# Heavy-chain replacements in an antibody Fv modelled against a bacterial cupin

The starting design is an antibody Fv that sits with its heavy-chain loops against the helices and loops of a bacterial cupin. All structures and binding effects described here come from computer models of the interface, not from measurement.

Target: MSTVMKKSFDNPDEVRAPDKANVSVCDLGGIAAAKLVLQPGWSWETCVKPMVGGESCQAKHVGTVISGQMAAKHNDGTEQVFGPGDVYVIEPGHNGWVVGNEEVIAFEFNSTAAQTYAKTD

Starting design: VH: EVQLQQSGPGLVKPSQTLSLTCAISGDSINALYVRWNWIRQSPSRGLEWLGRTVIYEETTNDYAVSVKSRITINPDTSKNQFSLQLNSVTPEDTAVYYCARARVTKRDDDWSHYLDVWGQGTMVTVSS VL: QAVVTQPASVSGSPGQSITISCTGTSSDTRLMDYASWYQQHPGKAPKLIIYEADERASGISYRFSGSKSGNTASLTISGLQAEDEANYYCSSYDGVWSFGGGTKVTVL

In silico complex, binder last:
């Protein structure tokens, strides 16, 4: 197919808006990309766990923060705060939340969320 | 209109694996705030929840303790369906098997769950 | 031990009102705030009629109503009709689904 492909999060393949979040997904033919917009007060425990169940998020996240601050804490006790310009890998078995009163914007690539939402029926 | 259509054999021999499929129309298996369940009904046990699968960022499965060692539920997003496999069946597994959609709705500071769409049911007899 | 309990049967004449109780065995009465009720005719799948203790499912007659008091949810069928003859199940959810034993409603 195309060897140089472009899409825009302004015209995404899919948008998902769970509680306090907006996730725009672009499918790039084997690469899935997502733009996450997380409101203050968002956390996996309060906004996602009620929908999916379980004790912690089992998705792997790979991405970068554009604005705002967010944190993740893994079940092994490791905790980090991510701000603009930081790149991250968050392994399965974690919780995450928005830090402070500012909206978080992040981009993720080939994450579980991006790949799941990009798949079409 | 959301409909759940079940398929699979109605007769299974003891010690074998019971396999059923639930096809979803009018909704997506990865829709937000839904969970996909298997439930069975027998005269001796009544309605009995077996387990569920949920698809969001990844697949999350939860199984009833009573069948946890023998059950597998698999979603198939490309076919918009989910399956039930129950291993090592005995005559006590004879029942009508239903798939069902659960809704998850936020209410004040808590969450409600209810099974709003059910498949037609599949009678499965475990017998030699 | 059952998580929720129901009477085995209830009967009424056409036009009467009947009430089916569903009592939780947990000391946490909030579980019954989200009780749901299912109607099942012979040979058919269960059908949701009431959720969140008192919310009527889409397309369900106003003759069906639900309420909750303490650890007991109640389903009331007013203006009883022959088509209401069925089994009725209550359920609760606390991470797993639990169903009552069912109540056979007979229309005399």

Numbering is sequential along each chain. Heavy-chain Leu32, Tyr33, Val54 and Tyr56 cover a hydrophobic patch formed by target Pro18, Val48, Met51 and Val52. On one flank, heavy-chain Glu57 and Glu58 meet target Ala59. On the other, heavy-chain Lys106 pairs with target Asp19, and heavy-chain Trp111 rests on target Pro50. Light-chain residues make no steady contact.

Replacements are given by heavy-chain position. Each variant is compared with the baseline, the best design so far, and is carried forward only if it becomes the new baseline.

## The hydrophobic patch and its flanks

With L32E/E58R, predicted binding is weaker. In the baseline, Leu32 lies against target Arg16, Ala17, Pro18 and Met51, and Glu58 against target Gln58, Ala59 and Thr112. The variant cannot be placed reliably, but a carboxylate probably suits the leucine's largely nonpolar site poorly.

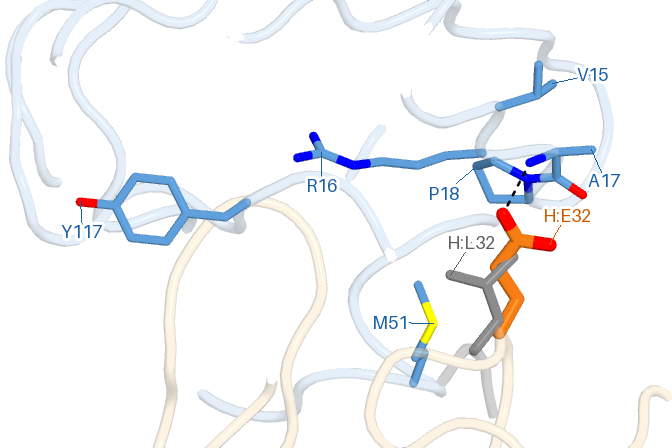
Heavy-chain L32E is shown with the old side chain gray, the new one orange and target residues, including Arg16, Pro18 and Met51, blue. These views use one predicted model apiece and draw its polar contacts as dashes; the discussion ignores those that don't recur across predictions.

N30Q/V54L is strongly disfavored by the calculation. The Asn30 backbone originally hydrogen-bonds to target Arg16, while Val54 contacts target Val52. A longer leucine may crowd that contact, although no dependable pose is available to show it.

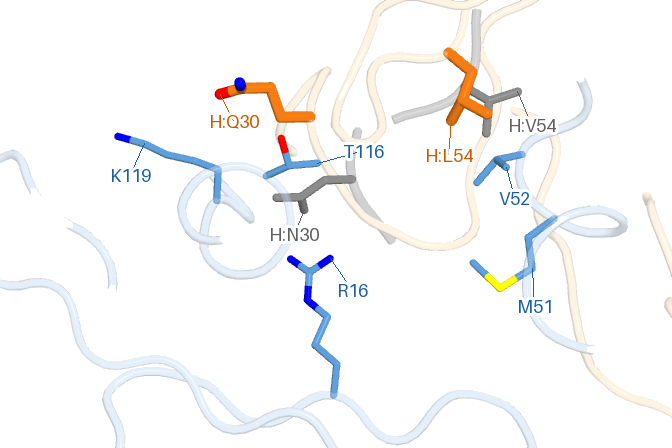
Heavy-chain N30Q/V54L appears with target Arg16, Met51 and Val52.

Y33V/K106Y is predicted to impair binding greatly. Tyr33 covers target Pro18 and Met51 and hydrogen-bonds to the backbone of target Asp19, whose side chain forms a salt bridge with Lys106. The new pose is uncertain, but valine lacks the ring and hydroxyl, and tyrosine lacks the positive charge.

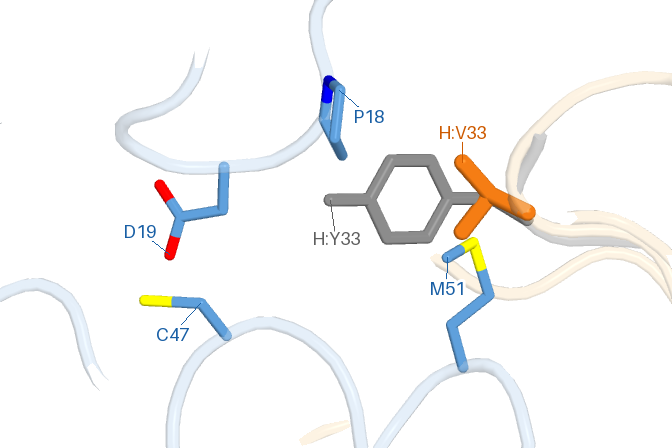
Heavy-chain Y33V is overlaid on the baseline pose beside target Pro18, Asp19 and Met51.

The N30P/V54L variant is far less likely to bind, by the model. Its placement is unresolved, leaving the fate of the contacts with target Arg16 and Val52 unknown. Proline removes a backbone NH and restricts the loop. Leu54 is also suspect, having now appeared in two poor variants.

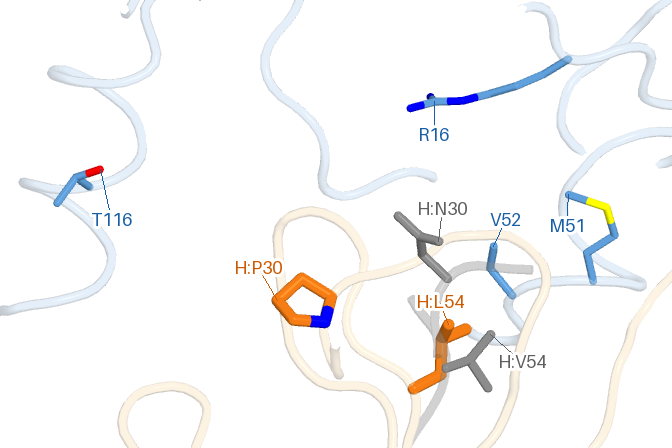
Heavy-chain N30P/V54L is drawn with target Arg16, Met51 and Val52.

For A31G/E58M, predicted binding is much weaker. Ala31 only grazes target Arg16, whereas Glu58 sits against target Gln58, Ala59 and Thr112. Glycine may loosen CDR-H1, or methionine may fit this flank badly; without a trustworthy pose, the cause stays open.

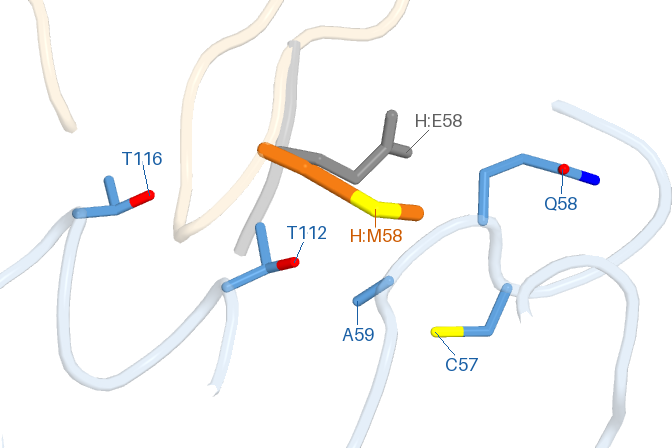
Heavy-chain E58M is superimposed on the baseline pose near target Gln58, Ala59 and Thr112.

V54I/T60V is disfavored by the calculation. Both original residues meet target Val52, Thr60 only marginally, and the variant finds no convincing placement. Together with the leucine variants, this suggests little spare room at position 54, though that position never changes alone.

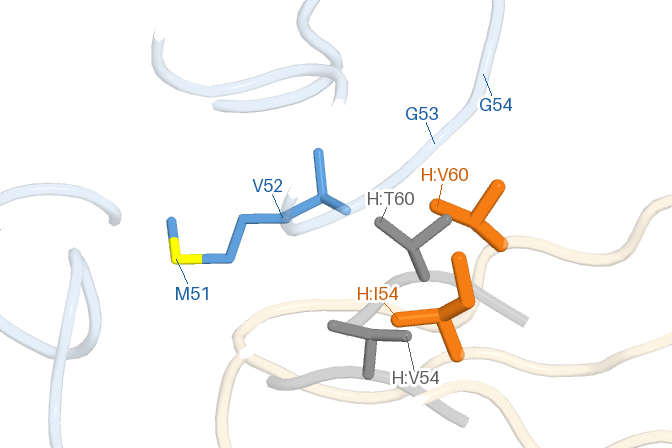
Heavy-chain V54I/T60V is shown with target Met51 through Gly54.

E58Y/T59V is predicted to improve binding and becomes the baseline. Tyr58 keeps the contacts with target Gln58 and Ala59, exchanges target Thr112 for Cys57, and hydrogen-bonds to the target Gln58 backbone. Val59, like the threonine before it, has no persistent contact, and heavy-chain Tyr56 loses target Tyr117. Tyrosine's broad ring and hydrogen bonding plausibly suit this target loop, though valine may help indirectly.

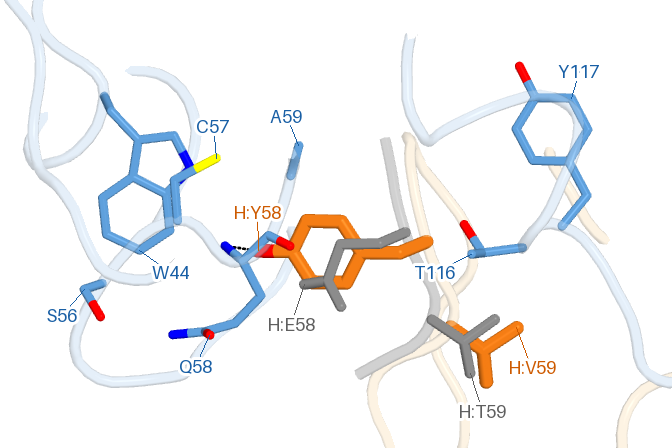
Heavy-chain E58Y/T59V appears with target Cys57, Gln58 and Ala59.

## Around target Asp19 and Pro50

K106Q/W111A makes predicted binding much weaker. Glutamine cannot keep the salt bridge to target Asp19, and alanine has little surface to replace the indole on target Pro50. Removing a positive charge near target Lys20 apparently does not compensate, and the model settles on no reliable pose.

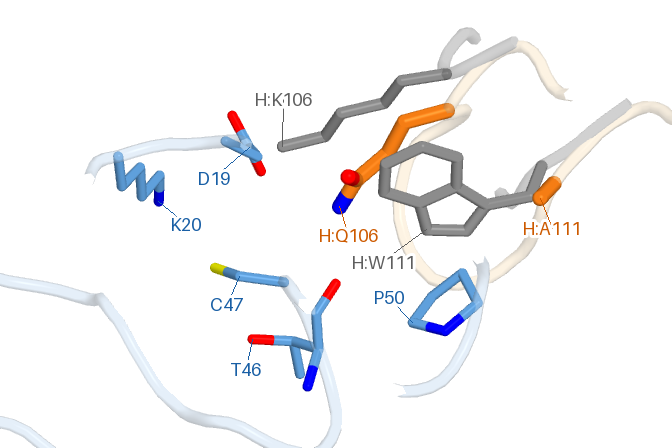
Heavy-chain K106Q/W111A is laid over the baseline pose with target Asp19, Lys20 and Pro50.

R35Q/S112G is favored by the calculation and is carried forward. Arg35 hydrogen-bonds to the backbones of target Pro50 and Met51, while Gln35 keeps only the Met51 bond. Position 112 has no steady contact in either form. Elsewhere, heavy-chain Tyr56, Val104 and Trp111 gain contacts with target Tyr117, Met51 and Asp19, respectively. The smaller residues may let neighboring loops settle closer.

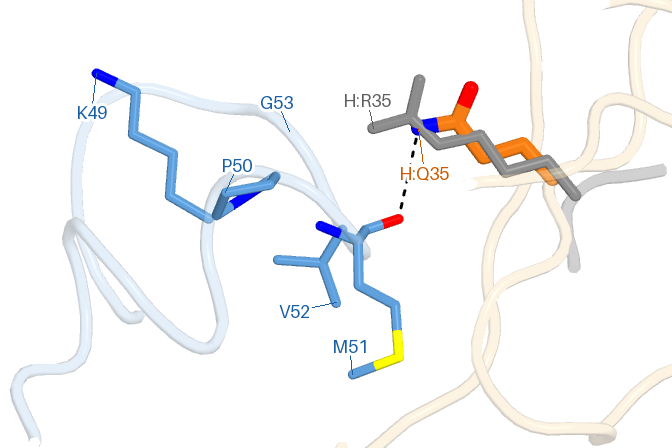
Heavy-chain R35Q is drawn beside target Pro50, Met51 and Val52.

## The aromatic contacts and their neighbors

With Y33W/E57Q, the Fv is less likely to bind, by the model. Trp33 touches target Pro18, Asp19 and Met51 but loses tyrosine's hydrogen bond to the Asp19 backbone. Gln57 retains its backbone bond to target Thr116 while trading target Ala59 and Ala113 for Tyr117. Extra aromatic surface seems not to offset these losses.

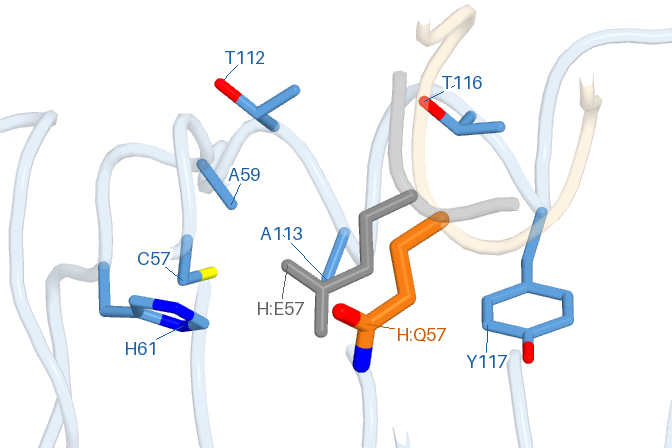
Heavy-chain E57Q is shown with target Ala59, Ala113, Thr116 and Tyr117.

L32N/Y56F is predicted to impair binding. Asn32 gives up leucine's contacts with target Arg16, Pro18 and Met51 and merely brushes Ala17. Phe56 still covers the hydrophobic patch but, lacking a hydroxyl, cannot hydrogen-bond to target Tyr117. Heavy-chain Tyr33 also leaves target Pro18, so thinner nonpolar coverage probably contributes.

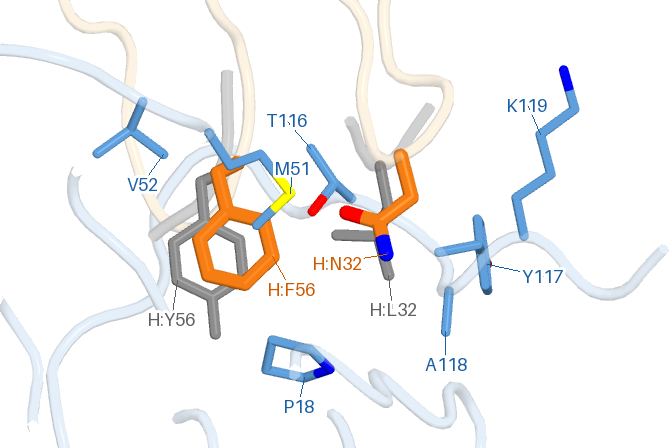
Heavy-chain L32N/Y56F appears with target Pro18, Met51, Val52 and Tyr117.

Y56I/V104L also gives weaker predicted binding. Ile56 reaches only target Val52, abandoning Pro18, Val48, Met51 and Tyr117, and heavy-chain Glu57 loses its contacts too. Leu104 touches target Pro50 as well as Met51, apparently too little to make up for the missing ring.

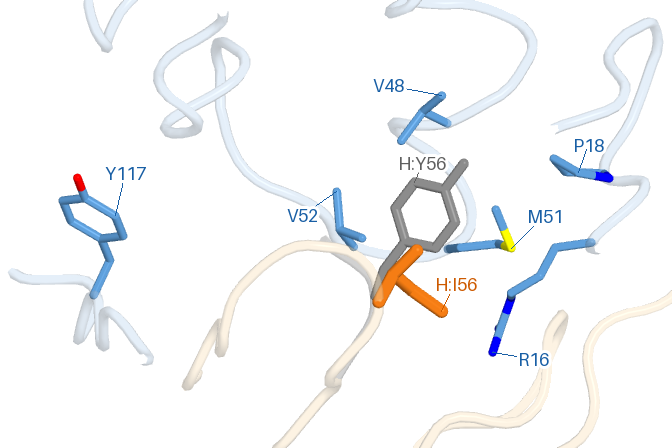
Heavy-chain Y56I is drawn with target Pro18, Val48, Met51, Val52 and Tyr117.

The E57Q/T60L variant is disfavored by the calculation. Gln57 leaves target Ala59, Ala113 and Thr116 for a hydrogen bond to target Glu108, and Leu60 presses on target Val52, which threonine only skims. The Fv shifts, gaining backbone bonds to target Arg16 and Val52. However, heavy-chain Tyr56 loses target Val52 and Tyr117, and heavy-chain Tyr58 loses its hydrogen bond, which may outweigh those gains.

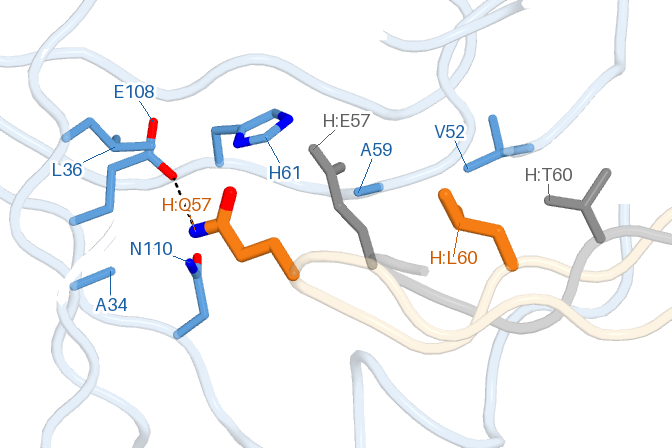
Heavy-chain E57Q/T60L is shown with target Val52, Ala59 and Glu108.

For Y33Q/W111M, predicted binding is far weaker. Gln33 scarcely reaches target Asp19 and Met51, losing tyrosine's packing and hydrogen bond. Met111 still contacts target Asp19 and Pro50 but lacks the bond that tryptophan makes to the target Thr46 backbone. Both sites seem to reward a ring that also carries a hydrogen-bond donor.

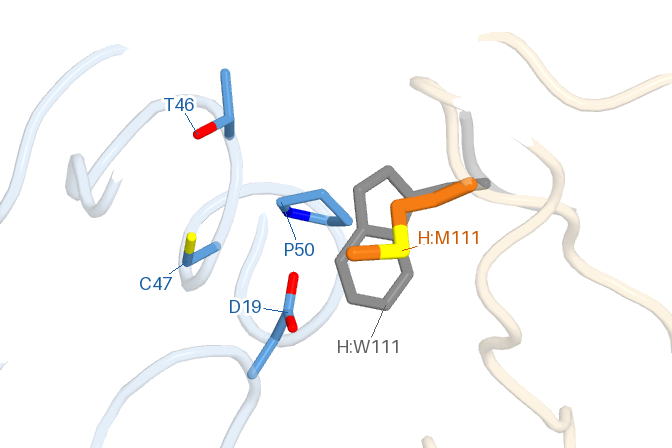
Heavy-chain W111M appears with target Asp19, Thr46 and Pro50.

## The edge at target Val52 and Gly53

With T60S/A102V, predicted binding is stronger, and the variant becomes the baseline. Where Thr60 lightly touches target Val52 and Gly53, Ser60 sits against Val52 and hydrogen-bonds to its backbone. Position 102 makes no lasting contact, and heavy-chain Glu57 loses target Ala59. Dropping threonine's methyl may let the hydroxyl approach, though Val102 could act through loop shape.

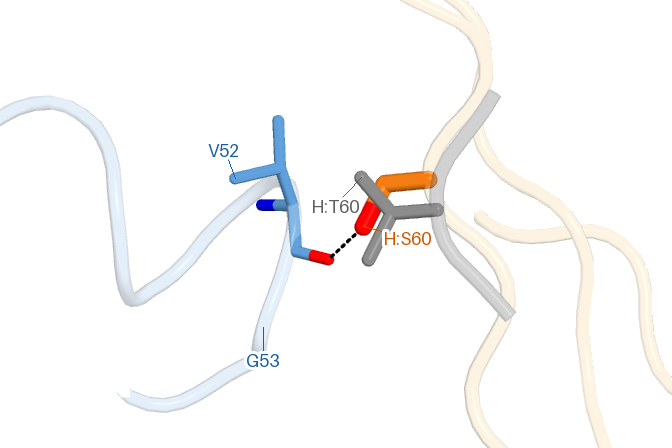
Heavy-chain T60S is drawn beside target Val52 and Gly53.

S28A/S60Q is more likely to bind, by the model, and is retained. Gln60 exchanges serine's packing and hydrogen bond at target Val52 for contact with target Gly53. Position 28 has no steady contact before or after, and heavy-chain Glu57 loses target Ala113. These contacts do not explain the gain.

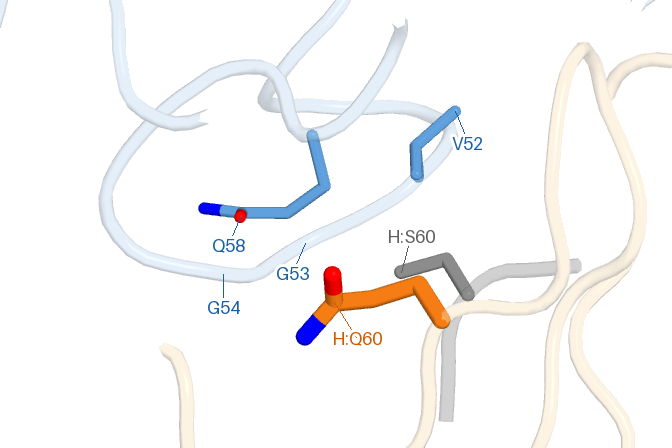
Heavy-chain S60Q is shown with target Val52, Gly53 and Gly54.

## The whole interface

The best design carries heavy-chain S28A/R35Q/E58Y/T59V/T60Q/A102V/S112G relative to the start. Its predicted binding is far stronger, and its interface is modelled with confidence.

Final design: VH: EVQLQQSGPGLVKPSQTLSLTCAISGDAINALYVQWNWIRQSPSRGLEWLGRTVIYEYVQNDYAVSVKSRITINPDTSKNQFSLQLNSVTPEDTAVYYCARVRVTKRDDDWGHYLDVWGQGTMVTVSS VL: QAVVTQPASVSGSPGQSITISCTGTSSDTRLMDYASWYQQHPGKAPKLIIYEADERASGISYRFSGSKSGNTASLTISGLQAEDEANYYCSSYDGVWSFGGGTKVTVL

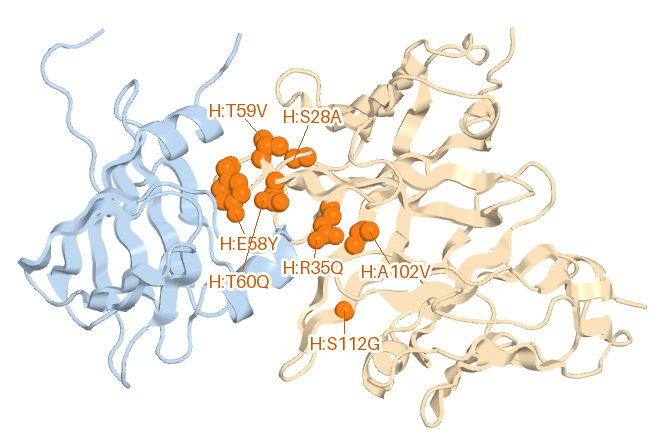
The final complex shows the target in pale blue, the Fv in pale orange and side chains that differ from the start as orange spheres.

Because replacements come in pairs, preferences at single positions are inferences. Over target Pro18, Val48, Met51 and Val52, the predictions favor nonpolar heavy-chain Leu32, compact Val54, and tyrosines at 33 and 56. They also favor heavy-chain Lys106 as a positive partner for target Asp19, and heavy-chain Trp111 against target Pro50 and the Thr46 backbone. Around this core, the preferred heavy-chain residues are neutral Gln35 at the target Met51 backbone, Glu57 and Tyr58 along target Cys57 to Ala59, and polar glutamine or, next best, serine at 60.

The predictions argue against polar residues at heavy-chain 32, larger ones at 54, glutamine at 57 and aliphatic ones at 60. They likewise disfavor removing the charge at 106, or replacing the hydrogen-bonding aromatics at 33, 56 and 111.